Scientist: The target is the bacterial ribosome maturation factor RimP: MSTAFPSPQERVRTFLSTFFQDAGYRLAYMVTSSHQGTPKLHVAFEHPDGTAPSLDLCVRFHKQLRLLLPQEGLFTDTLNLEVSSPGLDRPLFGVEDFKRFQGRDVQLVLKAPIEGKKRFNARLDRVDDTSIHALVHHESLEVAIENIHHCKLIPIL

The starting binder is: DKKKKLYKKVYKKFKKVLKKYKKKKKYGDLDAEVELSDDNITVYIDPDGDLAIAIGYGNRSFVSSVSLEDLDEDDIDDFLNDFLDRFFR

This is the structural model for those sequences.
């Protein structure tokens, strides 16, 4: 709610969220990037209850999004499109993801280091609207959400 | 070892789909889908004309595609190795 202006990435996210919701699913995450000038988009989605989609669904939506994304004017050149279930290196974005996965182990990468540490494994202990309280080797560390560069779930074995 | 077995299977499907695509393109038969699948692997030409590979195992499903333009054997190997590395990660 503190977002003032939509970015191109937010336009893509809004389209994808609506697309999956209308089809009876939920956008889990998306990652945009560029490699040597070629745009790349990775989209993960899930059933509303959080279970993983089938391979057939991933193929179907890959084919549909291949057609729809250029038609919506979101990507006009060659696009490297990937569609998957969320279990592969699931990144967490924003307060809602952090609240959903409280109690899980994560890999954190910070924008600015705290006490000389920029990358570490931690457990999401508590999440409020502006920060997370992470357990690192039995010590609690408060991390401002705006200082989080990357947060990824560590899978349960 | 699972990765090596899967690589060989996917590579064979990949080459077969490419061969069928080149034949259909040569004769103007592009309105038919070019696809080769089994229970865990689908290799197909997507609607944009890119080569797509889909692999499922357990609760993991992953689809990626690569442009056919200027694709050589080393590019194919690089794509498949990177795709499978990420799938088994």
């Amino acid at each position: 709610m503190s977002t003032a202006f939509p970015s191109p990435q937010e336009r893509v996210r809004t389209f994808l969220s609506t697309f999956f919701q209308d089809a009876g699913y939920r956008l889990a995450y998306m990652v945009t990037s560029s490699h040597q000038g070629t745009p790349k988009l990775h989209v993960a989605f899930e059933h509303p209850d959080g279970t993983a989609p089938s391979l057939d669904l991933c193929v179907r939506f890959h084919k549909q999004l291949r057609l729809l994304l250029p038609q919506e004017g979101l990507f006009t050149d060659t696009l490297n499109l990937e569609v998957s279930s969320p279990g592969l290196d699931r990144p967490l974005f924003g307060v809602e993801d952090f609240k959903r996965f409280q109690g899980r182990d994560v890999q954190l990468v910070l924008k600015a280091p705290i006490e000389g540490k920029k990358r570490f494994n931690a457990r999401l202990d508590r999440v409020d609207d502006t920060s997370i309280h992470a357990l690192v080797h039995h010590e609690s560390l408060e991390v401002a959400i705006e200082n989080i560069h990357h947060c990824k779930l560590i899978p349960i074995l | 070892d699972k990765k090596k077995k899967l690589y060989k299977k996917v590579y064979k499907k990949f080459k077969k789909v490419l061969k069928k695509y080149k034949k259909k393109k040569k004769y103007g038969d592009l309105d038919a889908e070019v696809e080769l699948s089994d229970d865990n692997i689908t290799v197909y030409i997507d609607p944009d004309g890119d080569l797509a590979i889909a692999i499922g195992y357990g609760n993991r499903s992953f689809v990626s595609s690569v442009s056919l333009e200027d694709l050589d054997e080393d590019d194919i190997d690089d794509f498949l190795n990177d795709f499978l590395d990420r799938f088994f990660r």

Colleague: Every structure and binding outcome here is computed, not measured.

Scientist: The binder's Y44 hydrogen-bonds to target H62, and its R86 pairs with target E82, near K40. Judge Y to F at position 44 with R to E at 86: does predicted binding drop?

Colleague: Yes, sharply. F44 still rests on target V59 and K63 but lacks the hydrogen bond. E86 pairs with K40 but faces E82's like charge. Either mutation could be responsible.

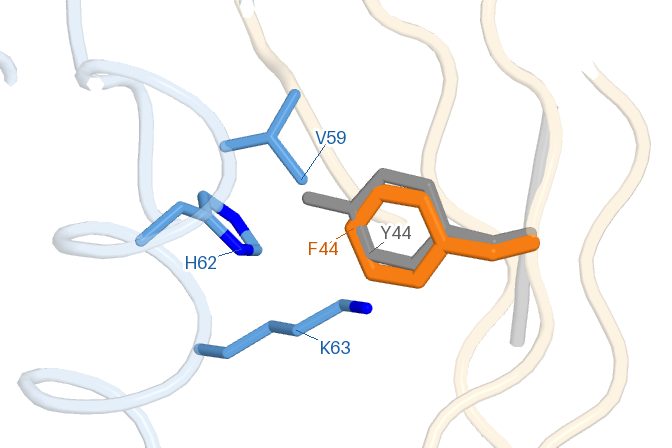
Y to F at 44 beside target V59, H62 and K63, with the old side chain gray, the new orange and target residues blue. Dashes in these pictures mark polar contacts in a single prediction; the text counts only contacts that most of the models share.

Scientist: Binder E35 forms a salt bridge with target K63. What happens with E to Q at position 35?

Colleague: Predicted binding stays put, so the parent stays. Q35 hydrogen-bonds to K63, which apparently substitutes for the charge pair.

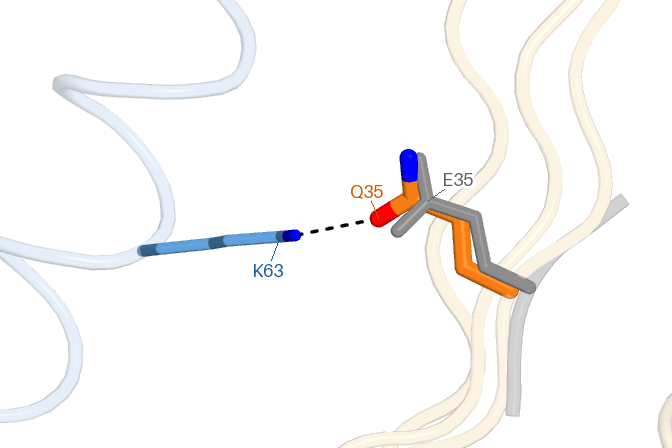
E to Q at 35 beside target K63.

Scientist: Binder P47 lies against target K63 and L67. Would P to L at position 47, with R to N at 86, the partner of target E82, change binding?

Colleague: Yes, it is predicted to be much weaker. L47 finds no lasting contact, and N86 only grazes target K40 and E82. Losing the salt bridge again is suggestive, though the proline may matter too.

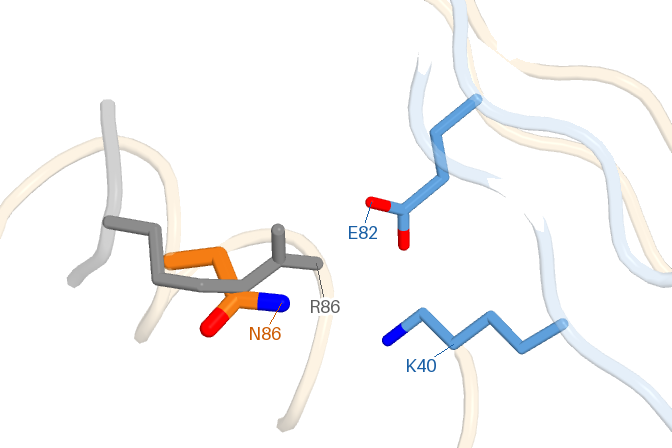
R to N at 86 beside target K40 and E82.

Scientist: The backbone of binder N59 hydrogen-bonds to target S85, and binder S64 bonds to target E82. Does N to S at position 59 with S to A at 64 gain affinity?

Colleague: No, predicted affinity falls. S59 keeps the backbone bond, but A64 has no hydroxyl to offer E82, a plausible cause. The binder's E35 also loses its salt bridge.

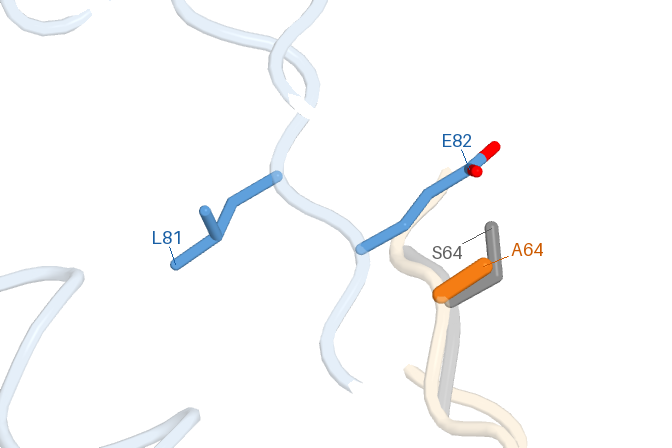
S to A at 64 beside target L81 and E82.

Scientist: Binder E33 pairs with target K63. Does E to R at position 33, with N to Y at 59 beside target S85, do anything?

Colleague: Yes, it greatly weakens modelled binding. Y59 keeps the backbone bond, while R33 has no stable partner. A positive charge probably suits K63 poorly, though the tyrosine may contribute.

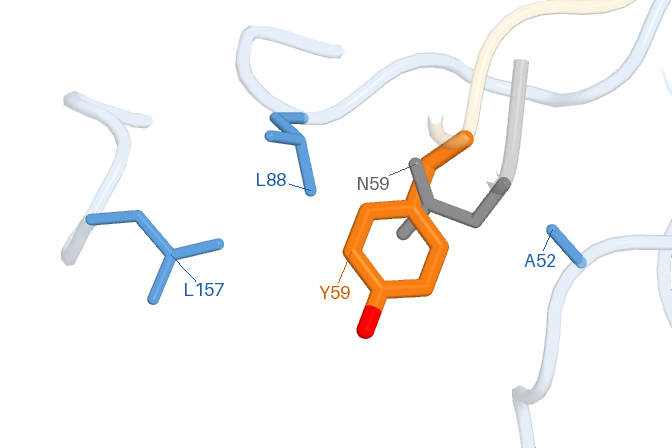
N to Y at 59 with target A52, L88 and L157.

Scientist: Binder A54 sits against target L55. Describe how A to S at position 54 compares with the parent.

Colleague: It is predicted to bind far more weakly, with no reliable bound arrangement. A hydroxyl is presumably unwelcome against a greasy leucine.

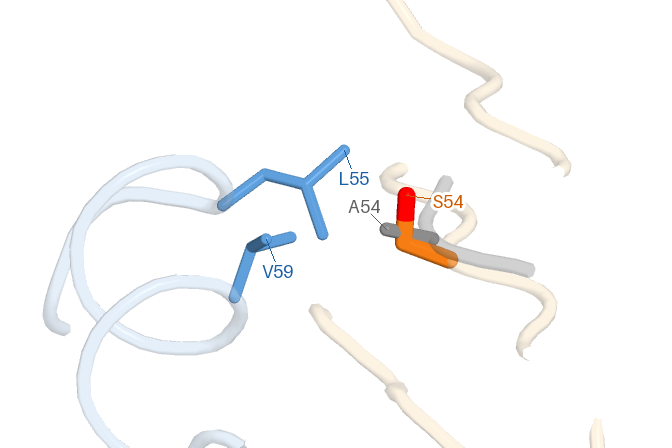
A to S at 54 with target L55 and V59.

Scientist: Binder D39 has no lasting target contact, while S64 bonds to target E82. With D to I at position 39 and S to H at 64, does binding drop?

Colleague: Yes, steeply in the prediction, and the binder's placement becomes uncertain. Histidine may fit poorly where serine sat, but the loop mutation could also be at fault.

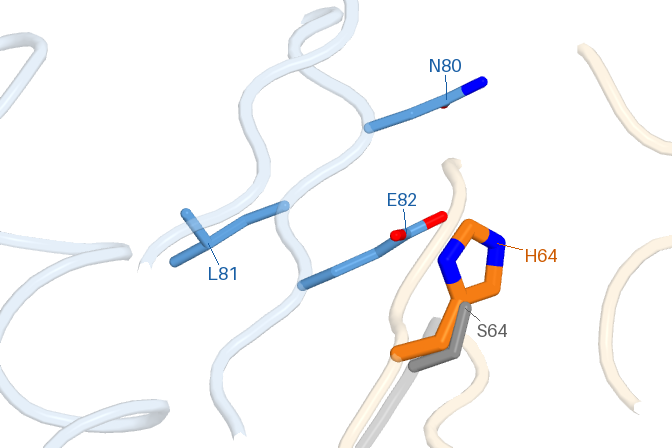
S to H at 64 with target N80, L81 and E82.

Scientist: Binder V63 nestles against target C58, V59 and H62 and pairs backbones with V83, while binder S65 only skims the target. What follows from V to Y at position 63 with S to E at 65?

Colleague: Predicted binding decreases greatly, leaving no trustworthy model of the complex. Tyrosine may overfill the valine's space, although the glutamate's effect cannot be separated.

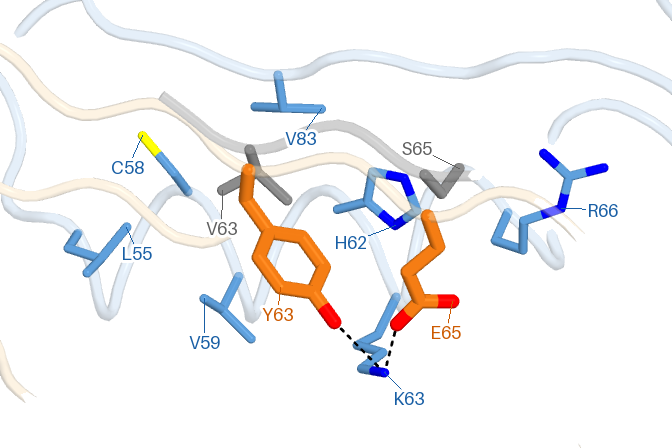
V to Y at 63 and S to E at 65, with target C58, V59, H62 and V83 among the residues drawn.

Scientist: Binder I55 just brushes target L55. Would I to V at position 55 bind any differently?

Colleague: Yes, more strongly by prediction, and this mutant becomes the parent. Valine makes equally little contact, and binder D46 and P47 lose some packing, so the contacts don't explain the gain.

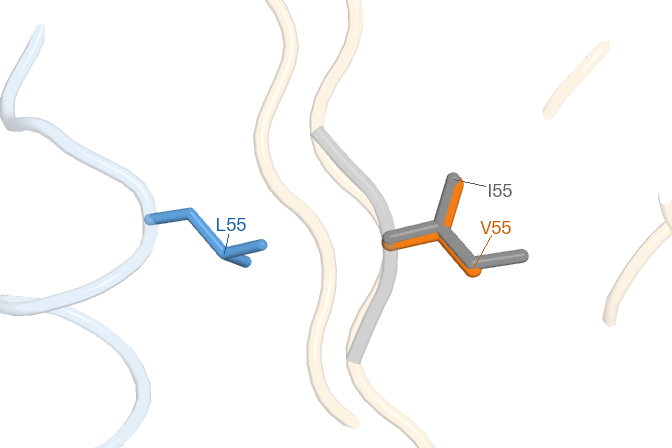
I to V at 55 near target L55.

Scientist: Binder F14 makes no regular target contact, and F62 lies on target E82 and S84. Does F to L at position 14 with F to M at 62 raise affinity?

Colleague: Yes, predicted affinity improves, and both carry forward. M62 covers the same two residues, and L14 stays off the target. Flexible methionine may fit better, or leucine may help the binder's own fold.

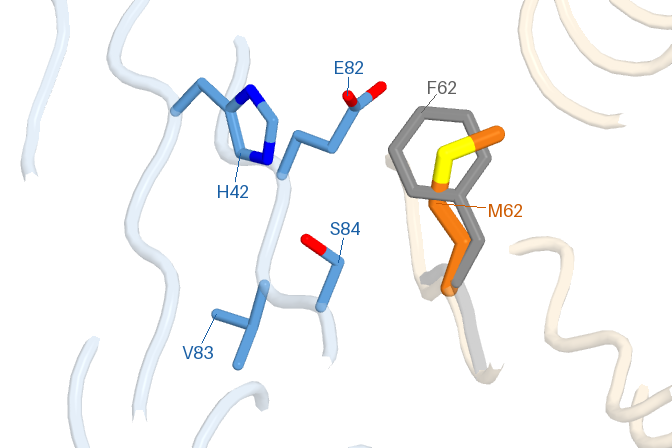
F to M at 62 beside target H42, E82, V83 and S84.

Scientist: Binder M62 and S64 both touch target E82. Does M to F at position 62 with S to F at 64 do anything?

Colleague: Yes, it weakens predicted binding severely. F62 keeps the same partners, while F64 touches E82 without a hydrogen bond. Earlier parents tolerated F62, so suspicion falls mainly on position 64.

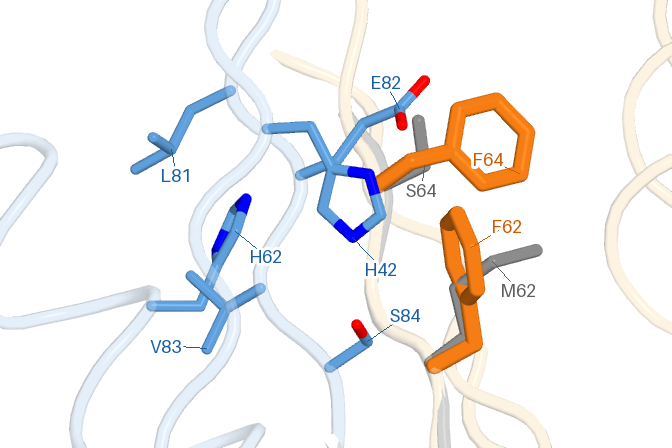
M to F at 62 and S to F at 64, with target E82 and S84 among the residues drawn.

Scientist: Binder R60 forms a salt bridge with target D89, and binder D85 has no settled target contact. How does R to H at position 60 with D to R at 85 compare?

Colleague: It is predicted to bind more tightly and becomes the parent. H60 hydrogen-bonds to target S85 and rests on G87, while binder N59 loses its backbone bond. Histidine may suit this loop better, though binder R85, still without a target partner, could help indirectly.

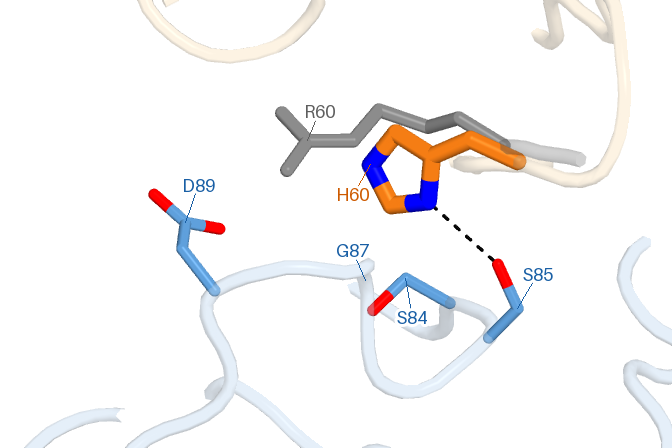
R to H at 60 beside target S84, S85, G87 and D89.

Scientist: Binder A54 now only grazes target L55 and V59. Judge A to S at position 54 in this parent: does binding drop?

Colleague: Yes, the prediction drops, though less dramatically than before. Serine grazes the same residues, so the contacts say little, but a polar group may again be costly in nonpolar surroundings.

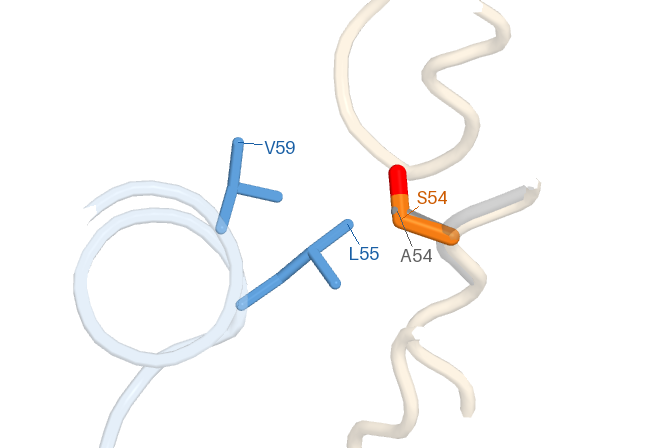
A to S at 54 near target L55 and V59.

Scientist: Binder V10 has no persistent target contact, and the S61 hydroxyl bonds to the backbone of target L55. What happens with V to I at position 10 and S to A at 61?

Colleague: Predicted binding holds steady, and neither is kept. A61 still touches L55 and keeps its backbone bonds to target S85, so the hydroxyl appears dispensable.

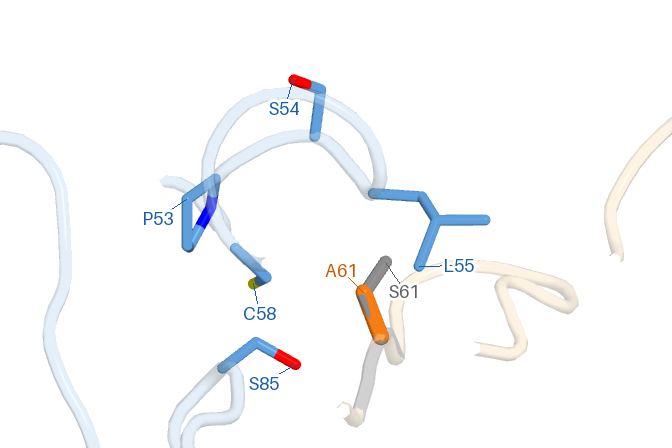
S to A at 61 beside target P53, S54, L55, C58 and S85.

Scientist: Binder M62 covers target E82 and S84, and V63 meets target C58, V59 and H62. Would M to Y at position 62 with V to S at 63 change binding?

Colleague: Yes, it is expected to be far weaker. Y62 hydrogen-bonds to E82 and S63 to H62, but binder S64 and Y44 lose their bonds to those residues. S63 also leaves C58 and V59, so lost nonpolar packing is one likely cause.

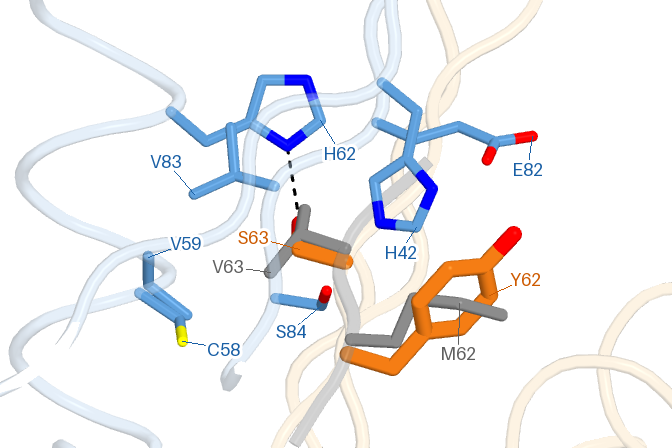
V to S at 63 and M to Y at 62, with target C58, V59, H62 and E82 among the residues drawn.

Scientist: Binder D50 pairs with target R66, and binder V66 skims target N80. Does D to I at position 50 with V to I at 66 gain affinity?

Colleague: No, predicted affinity is essentially unchanged, so the parent stays. I50 leans on R66, perhaps making up for the salt bridge, and I66 still hardly reaches N80.

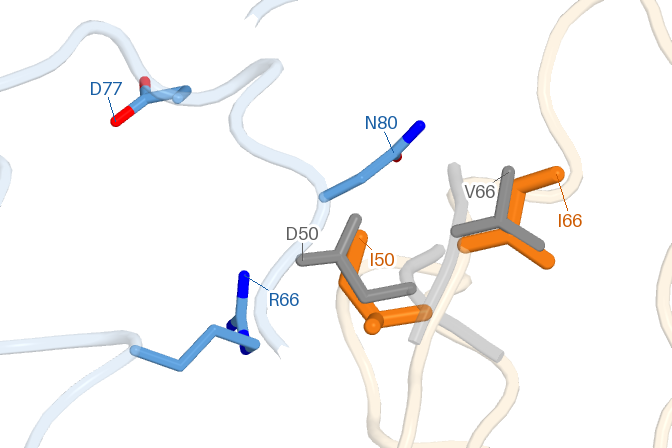
D to I at 50 and V to I at 66 with target R66, D77 and N80.

Scientist: Binder E35 pairs with target K63, while binder S37 has no steady partner there. Does E to T at position 35 with S to G at 37 do anything?

Colleague: Yes, it greatly weakens predicted binding. Neither new residue holds a target contact. Threonine may be too short to reach K63 as glutamine did, and glycine may loosen the strand.

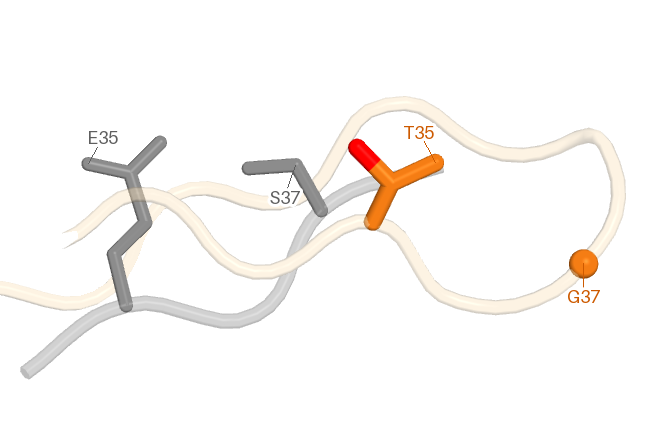
E to T at 35 and S to G at 37, with the old binder laid onto the new pose and no target residue near enough to draw.

Scientist: Which design is best overall?

Colleague: The current parent, with L14, V55, H60, M62 and R85, is predicted to bind far better than the start, through a confidently modelled interface: DKKKKLYKKVYKKLKKVLKKYKKKKKYGDLDAEVELSDDNITVYIDPDGDLAIAVGYGNHSMVSSVSLEDLDEDDIDDFLNDFLRRFFR

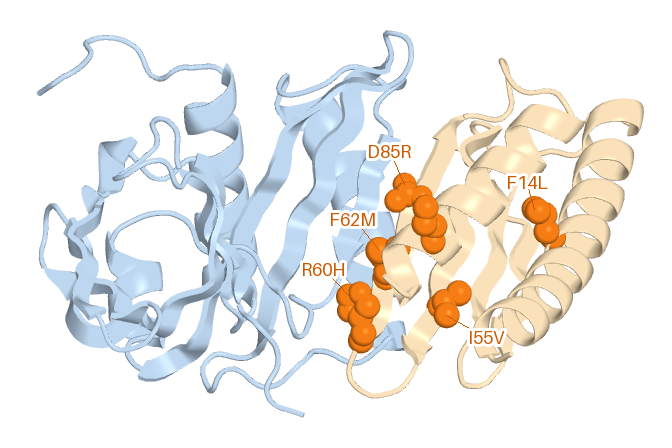
The final complex, with the target pale blue, the binder pale orange and side chains differing from the start as orange spheres.

Scientist: What does this target want from a binder?

Colleague: The predictions favor a strand whose positions 61, 63 and 65 pair with the backbone of target S85, V83 and L81. Along it, the best design has histidine at 60, a small residue at 61, methionine at 62, a compact nonpolar valine at 63 and serine at 64 for target E82. Around it, the models favor binder R86 for E82, Y44 for target H62, E33 and a long polar side chain at 35 for target K63, and valine at 55. Position 50 accepts acidic or nonpolar contact with target R66.

They disfavor serine at 54, bulky or polar replacements at 63, losing the hydroxyl at 64, and charge reversals at 33 or 86. Apart from position 54, those warnings come from paired mutations and remain inferences.